A tryptophan on a surface loop, right beside an arginine, marked out our site on a glutathione peroxidase from Betaproteobacteria. The binder was a helical miniprotein of 64 residues. None of these designs was made or assayed, so every structure and binding effect is a prediction.

The target had this sequence: MKRLLTALLLSLPLAATAACPPVLNHRVPGLLGGSIDLCAYQGRPVLVVNTASECGFTPQFSKLEAIYKQYEQQGLVVVGFPSNDFFQEKASAEDIAKVCHANYGVTFPMAAKTHVTGDKALPFFKALSAMSGQKPRWNFYKYLISPDGNRVTPFSSLTEPDDPVLLRTLQPYLKLKATPSQAG

The binder began as: MITIEEYKERIQDYLDEEGLRMLEYFERQYRINPEKTLKDLIYYFKQLPEVKEIVKKIVKEENQ

Here is the predicted structure of the unmutated complex.
């Protein structure tokens, strides 16, 4: 006689969105303490960069910050991973932070110093290397992770953060600035 | 003594496109800081299977 039992269909599965993509299912220590939960970045393009404070490529920090600021409202995440695997990193987290934060004004997340290649490589970097077919060959290698986590595109140390090839790869992953048309 | 040109002459034919671009980068840096650049060049190319034995041999020749 009454059809009032259909109201239970309103309990939304939307809160149970897709499980964390395997490539993002990592938690790493932050440079100055705490942790970085990479899974929190699902649904956003993530540009991963292995860094070193004493490398000839350190000016790329400024360009990384510039594209981060330019595209963060469209979903871009930039995450830096300091490493001494190529013998050009400082010993202490404080000294690394002085270069990144004070000298180059970096505001994007920086992880604690780690390994990015070889047997001791962070599991996250092993996953990036396996998915892209390319391990880091030097400092300031870059990996662009698609929002769904299914594609990893590598860029060499010589590819500047604002290089047209990198920006063209990034562009399809960027959201429109908070307008209804971005969903279409 | 051993210069960046000798490294180039002995390795360039074995390099992929990224390796060739890195060699060009090191050539530019060599004009600014030759000693640091040679250290970086040696470390970079010693990790590449296609040229690592050539690089090791050049380093050995320099130390003799």
């Amino acid at each position: 006689m009454k059809r009032l039992l259909t109201a239970l269909l309103l309990s939304l599965p939307l809160a149970a969105t897709a499980a964390c993509p395997p490539v993002l299912n990592h938690r790493v220590p932050g440079l100055l303490g705490g942790s970085i939960d990479l899974c929190a970045y699902q649904g956003r393009p993530v540009l991963v960069v292995n860094t070193a404070s004493e490398c000839g490529f350190t000016p790329q920090f400024s360009k990384l910050e510039a594209i981060y600021k330019q595209y963060e409202q469209q979903g871009l995440v930039v995450v830096g991973f300091p490493s001494n695997d190529f013998f050009q990193e400082k010993a202490s987290a404080e000294d690394i932070a002085k270069v990144c934060h004070a000298n180059y004004g970096v505001t994007f997340p920086m992880a604690a110093k780690t390994h990015v290649t070889g047997d001791k490589a962070l599991p996250f970097f092993k996953a990036l290397s396996a998915m892209s077919g390319q391990k880091p060959r030097w400092n300031f290698y870059k990996y662009l992770i698609s929002p769904d986590g299914n594609r990893v595109t590598p860029f060499s140390s010589l590819t500047e953060p604002d290089d047209p090839v990198l920006l063209r790869t990034l562009q399809p992953y960027l959201k429109l600035k908070a307008t209804p048309s971005q969903a279409g | 003594m051993i210069t960046i040109e000798e490294y180039k002459e002995r390795i360039q034919d074995y390099l992929d496109e990224e390796g060739l671009r890195m060699l060009e980068y090191f050539e530019r840096q060599y004009r600014i800081n030759p000693e640091k650049t040679l250290k970086d060049l040696i470390y970079y190319f010693k990790q590449l299977p296609e040229v690592k034995e050539i690089v090791k041999k050049i380093v050995k020749e320099e130390n003799q």

That tryptophan was the target's Trp138, and its neighbour was Arg137. The binder's second helix reached toward the target's Phe57 and Leu158, and its third toward Phe86, Phe87 and Gln88. Each mutant was built on the current lead, initially this starting design, and compared with it.

The first mutant combined Met22 to Lys with Tyr43 to Met, and was far less likely to bind, by the model. Met22, on the second helix, had rested against the target's Trp138 and Leu158. Tyr43, on the third, had touched the target's Phe86, Phe87 and Trp138 and hydrogen-bonded to the backbone of Asp85. The mutant could not be placed reliably. A charge among hydrophobic groups may have been costly, but either mutation could have been responsible.

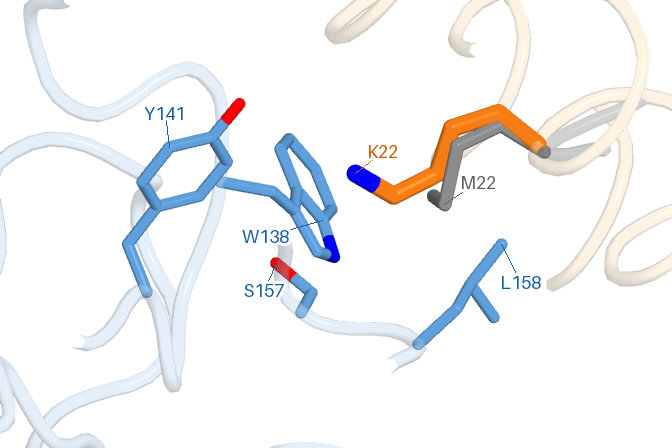
Met22 to Lys is overlaid on the earlier pose, with the old side chain gray, the new one orange, and target residues Trp138, Tyr141, Ser157 and Leu158 blue. Dashes in these pictures mark polar contacts in a single prediction; the description keeps to bonds found in a majority of the models.

Phe26 to Trp, on the second helix, was predicted to be beneficial. The phenylalanine had made no consistent contact, whereas the tryptophan lay against the target's Trp138, probably because its larger ring system could span the gap. This mutant became the current lead.

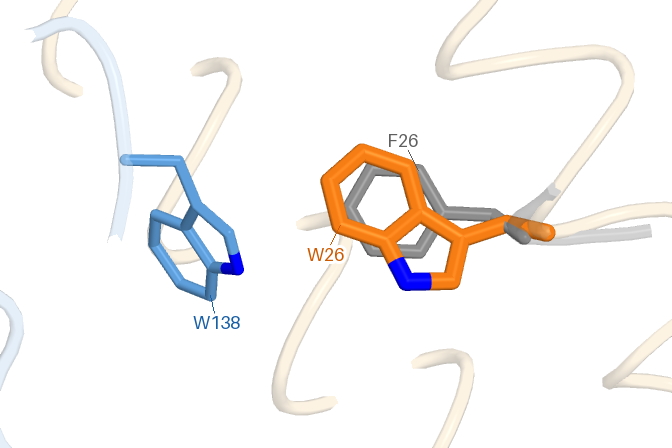
Phe26 to Trp is shown with the target's Trp138.

Met22 to Gln together with Tyr43 to Ile was expected to enhance affinity. In the current lead, Met22 had reached the target's Phe57, Trp138 and Leu158, and glutamine kept only Leu158. Tyr43 had by then been touching just the target's Phe87 and Trp138, and isoleucine added Phe86. A branched hydrocarbon may have fitted that aromatic cluster well enough to outweigh the losses at position 22. Both mutations were carried forward.

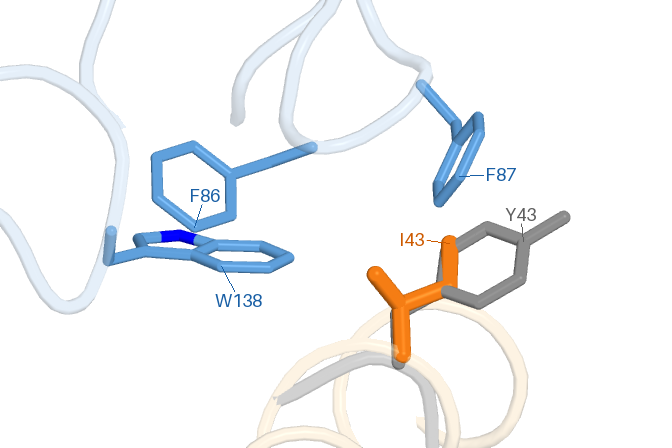
Tyr43 to Ile appears with the target's Phe86, Phe87 and Trp138.

Trp26 to Val was predicted to be strongly deleterious. The ring that had met the target's Trp138 was gone, and no convincing bound arrangement emerged. Taken with the earlier phenylalanine, this suggested that the position needed reach as well as hydrophobicity. Trp26 stayed.

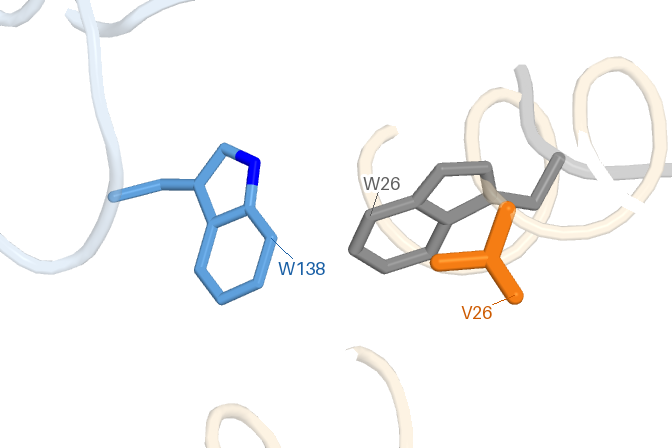
Trp26 to Val is drawn beside the target's Trp138.

Gln47 to Asn, on the third helix, was predicted to be neutral. Glutamine had formed no lasting contact, and the shorter amide only grazed the target's Phe86, apparently too lightly to matter. The current lead was unchanged.

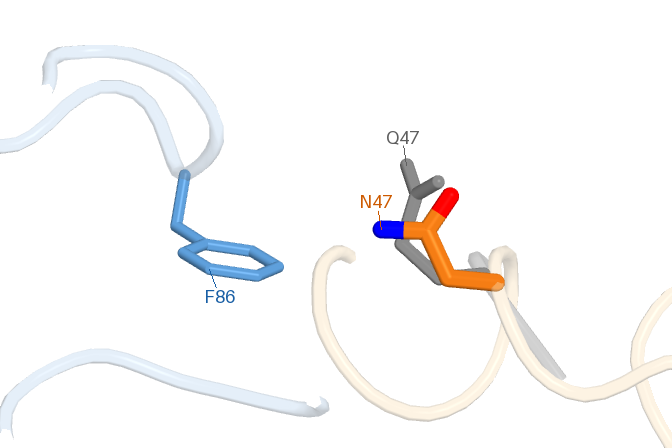
Gln47 to Asn is shown with the target's Phe86.

A mutant pairing Gln22 to Met with Gln47 to Asn was predicted to bind more tightly. Where Gln22 had touched only the target's Leu158, methionine regained Phe57 and Trp138, while Asn47 again just brushed Phe86. Since the asparagine alone had made no difference, the gain most likely came from methionine, whose flexible, nonpolar chain can mould itself to such a patch. Both mutations entered the current lead.

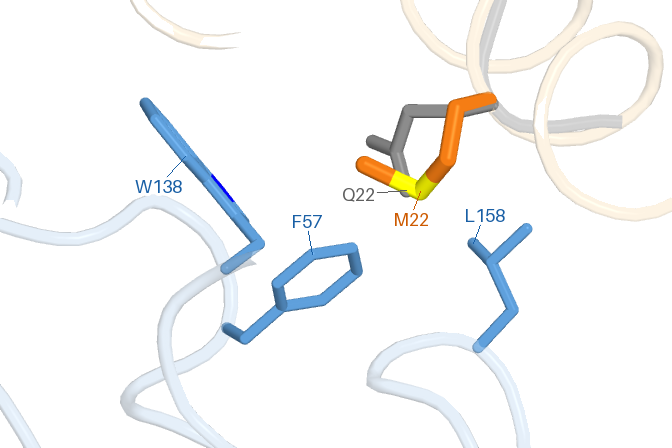
Gln22 to Met appears with the target's Phe57, Trp138 and Leu158.

Asn33 to Asp was expected to leave affinity about the same. This residue sat in the loop between the second and third helices, and neither the amide nor the acid engaged the target. The mutation was not kept.

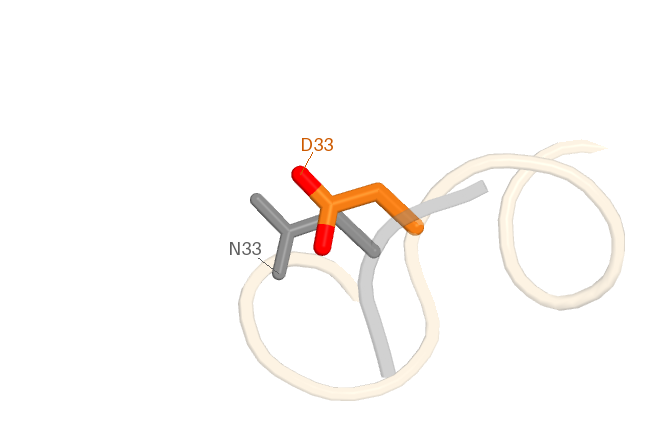
Asn33 to Asp is shown, with no target residue near enough to draw.

For Arg21 to Leu, on the second helix, the prediction was neutral. Arginine had leaned on the target's Leu158, which leucine scarcely reached, so that contact seemed to contribute little. Arg21 was retained.

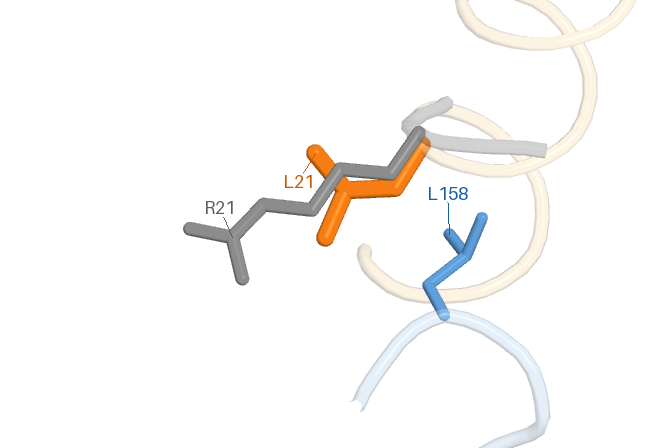
Arg21 to Leu is drawn beside the target's Leu158.

Glu62 to Asp left the design about as likely to bind, by the model. Neither acid made steady contact with the target from this spot on the fourth helix, and the current lead stood.

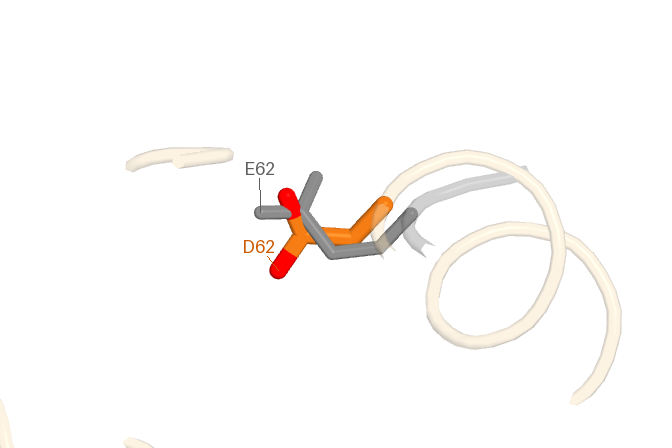
Glu62 to Asp appears without any target residue in drawing range.

Glu18 to Ile with Tyr44 to His was expected to reduce affinity sharply. From the second helix, Glu18 had formed a salt bridge with the target's Arg137, hydrogen-bonded to Tyr141 and touched Ser156. From the third, Tyr44 had hydrogen-bonded to Arg137 and lain against both it and Trp138. The model found no dependable placement for the mutant, which was dropped. Isoleucine cannot replace a carboxylate's polar bonds, although the histidine may have shared the blame.

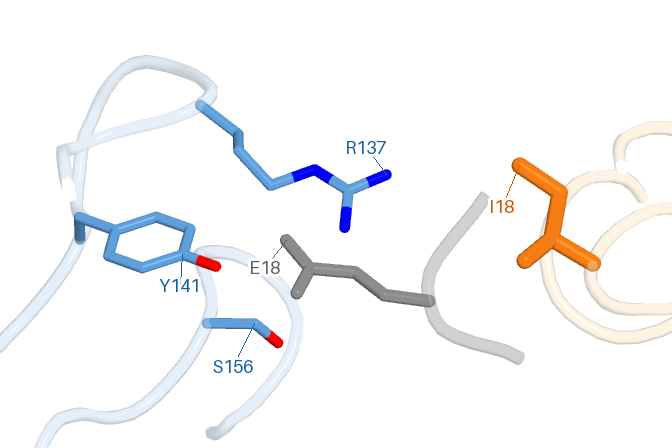
Glu18 to Ile is overlaid on the earlier pose, with the target's Arg137, Tyr141 and Ser156.

With Asp40 to Lys and Tyr44 to Phe, the design was much less likely to bind, by the model. Asp40, on the third helix, had hydrogen-bonded to the target's Gln88 and rested on Trp138. Lysine reversed its charge, while phenylalanine lacked the hydroxyl that tyrosine could offer the target's Arg137. With no trustworthy pose, either explanation remained a guess, and neither mutation was kept.

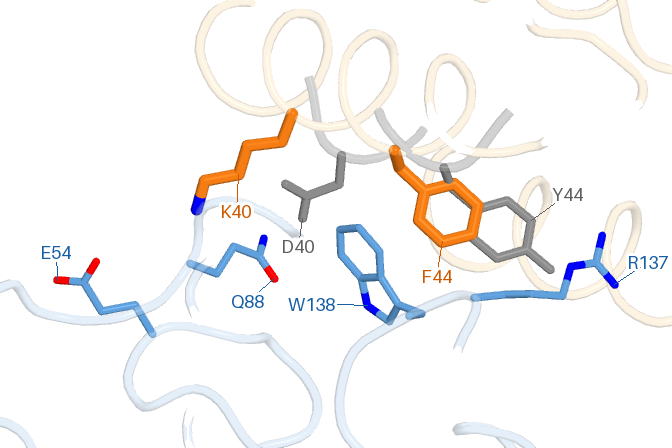
Asp40 to Lys and Tyr44 to Phe are shown with the target's Glu54, Gln88, Arg137 and Trp138.

The mutant carrying Ile43 to Ser and Tyr44 to Phe was predicted to bind far more weakly. Serine still touched the target's Trp138 but gave up Phe86 and Phe87. Phenylalanine stayed against the target's Arg137 and Trp138 but lost the hydrogen bond. Hydrophobic cover and a polar link thus disappeared together, and their costs could not be separated. The pair was discarded.

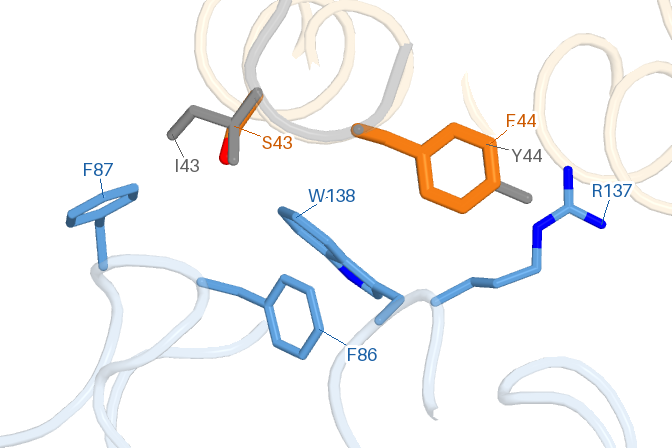
Ile43 to Ser and Tyr44 to Phe appear with the target's Phe86, Phe87, Arg137 and Trp138.

Ile43 to Asn was predicted to be deleterious. Like serine, asparagine held on to the target's Trp138 and lost Phe86 and Phe87. Here the mutation stood alone, giving clearer grounds to infer that those rings preferred a nonpolar partner to a small polar one. Ile43 remained.

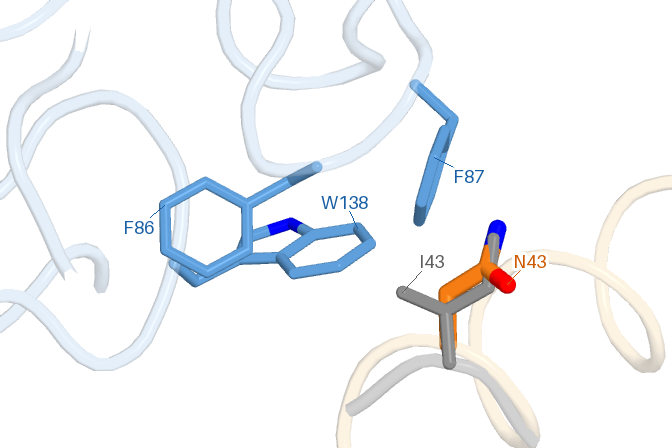
Ile43 to Asn is drawn with the target's Phe86, Phe87 and Trp138.

Lys36 to Leu plus Leu48 to Glu was expected to reduce affinity greatly. On the third helix, Lys36 had skimmed the target's Glu54 and Gln88, and leucine made no stable contact. In the following loop, Glu48 replaced leucine's packing against the target's Arg137 with a salt bridge. Meanwhile, the binder's Ile43 lost touch with the target's Phe87. Perhaps the binder had shifted, and the new charge pair could not compensate. Both mutations were left behind.

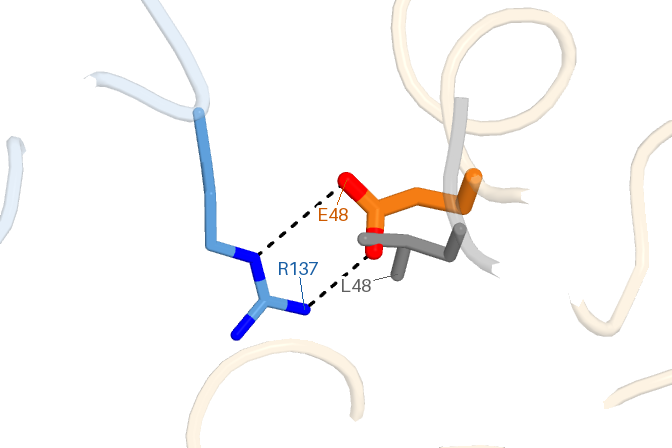
Leu48 to Glu is shown with the target's Arg137.

Ile43 to Lys with Tyr44 to His was predicted to be highly deleterious. Lysine retained the target's Phe87 but lost Phe86 and Trp138. Histidine still lay against the target's Arg137 and Trp138, with its hydrogen bond now going to the arginine's backbone. A charge beside the aromatic cluster was a plausible cause, as was the altered bond, and the current lead stayed in place.

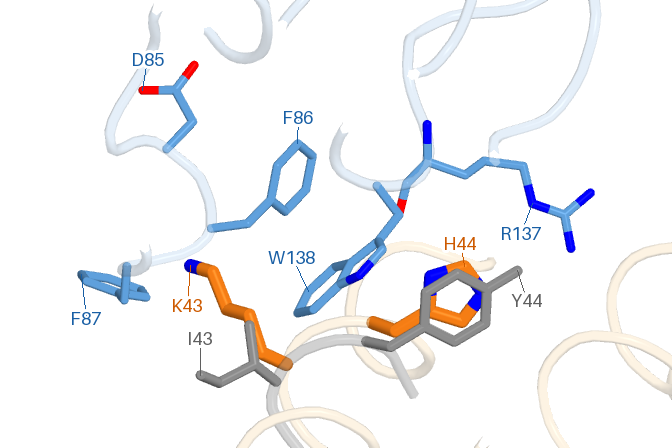
Ile43 to Lys and Tyr44 to His appear with the target's Asp85, Phe86, Phe87, Arg137 and Trp138.

Combining Tyr25 to Val with Asp40 to Met gave a mutant predicted to bind much more weakly. Tyr25, on the second helix, had covered the target's Phe57 and Leu158, whereas valine made only glancing contact with Leu158. Methionine preserved the contact with the target's Trp138 but not the hydrogen bond to Gln88. Either loss could have mattered, and the mutant was set aside.

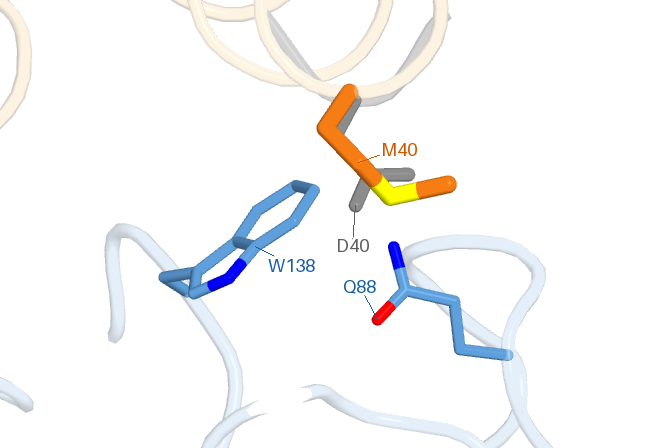
Asp40 to Met is drawn with the target's Gln88 and Trp138.

Arg21 to Glu with Arg31 to Glu, both on the second helix, was predicted to be neutral. The contact between position 21 and the target's Leu158 became marginal, and position 31 had no regular partner before or after. Both sites seemed peripheral enough to tolerate a reversed charge. Neither mutation was adopted.

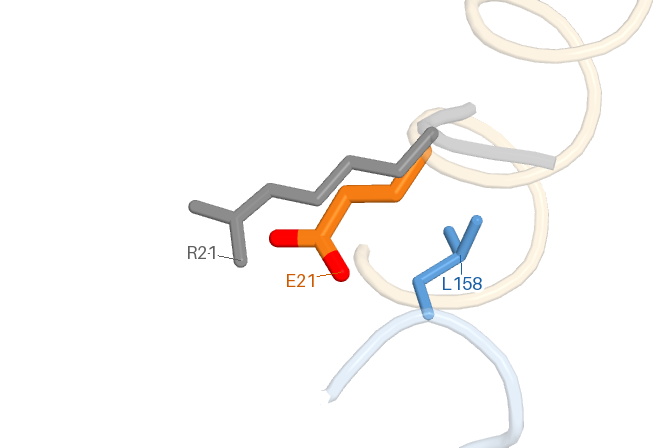
Arg21 to Glu is shown with the target's Leu158.

The best design overall therefore carried Phe26 to Trp, Tyr43 to Ile and Gln47 to Asn, with Met22 restored. It was far more likely to bind than the starting design, by the model, and its interface was predicted with confidence.

Its sequence was: MITIEEYKERIQDYLDEEGLRMLEYWERQYRINPEKTLKDLIIYFKNLPEVKEIVKKIVKEENQ

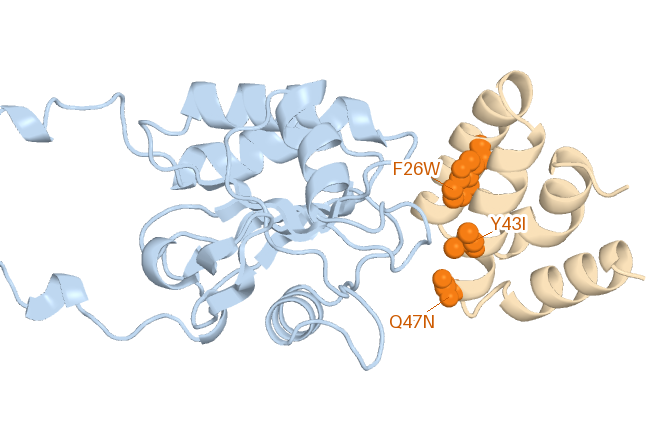
The whole final complex shows the target in pale blue and the binder in pale orange, with side chains that differ from the start as orange spheres.

So what did this target want from a binder? The predictions favored hydrophobic side chains gathered around its Trp138: a large aromatic at binder position 26, a methionine at 22 extending to the target's Phe57 and Leu158, and an isoleucine at 43 meeting its Phe86 and Phe87.

The favored design also surrounded the target's Arg137 with acids at binder positions 16 and 18, a hydrogen-bonding tyrosine at 44 and a leucine at 48. The binder's Tyr25 added aromatic cover, and its Asp40 bonded to the target's Gln88. Support for these was less direct, because position 16 was never varied and the others changed only in pairs.

Binder positions 21, 31, 33, 47 and 62 tolerated what was tried. The predictions argued against a smaller side chain at 26 or a small polar one at 43. With the caution owed to paired mutations, they also disfavored lysine on the hydrophobic patches, giving up the polar bonds to the target's Arg137 and Gln88, and trading existing packing for a new salt bridge.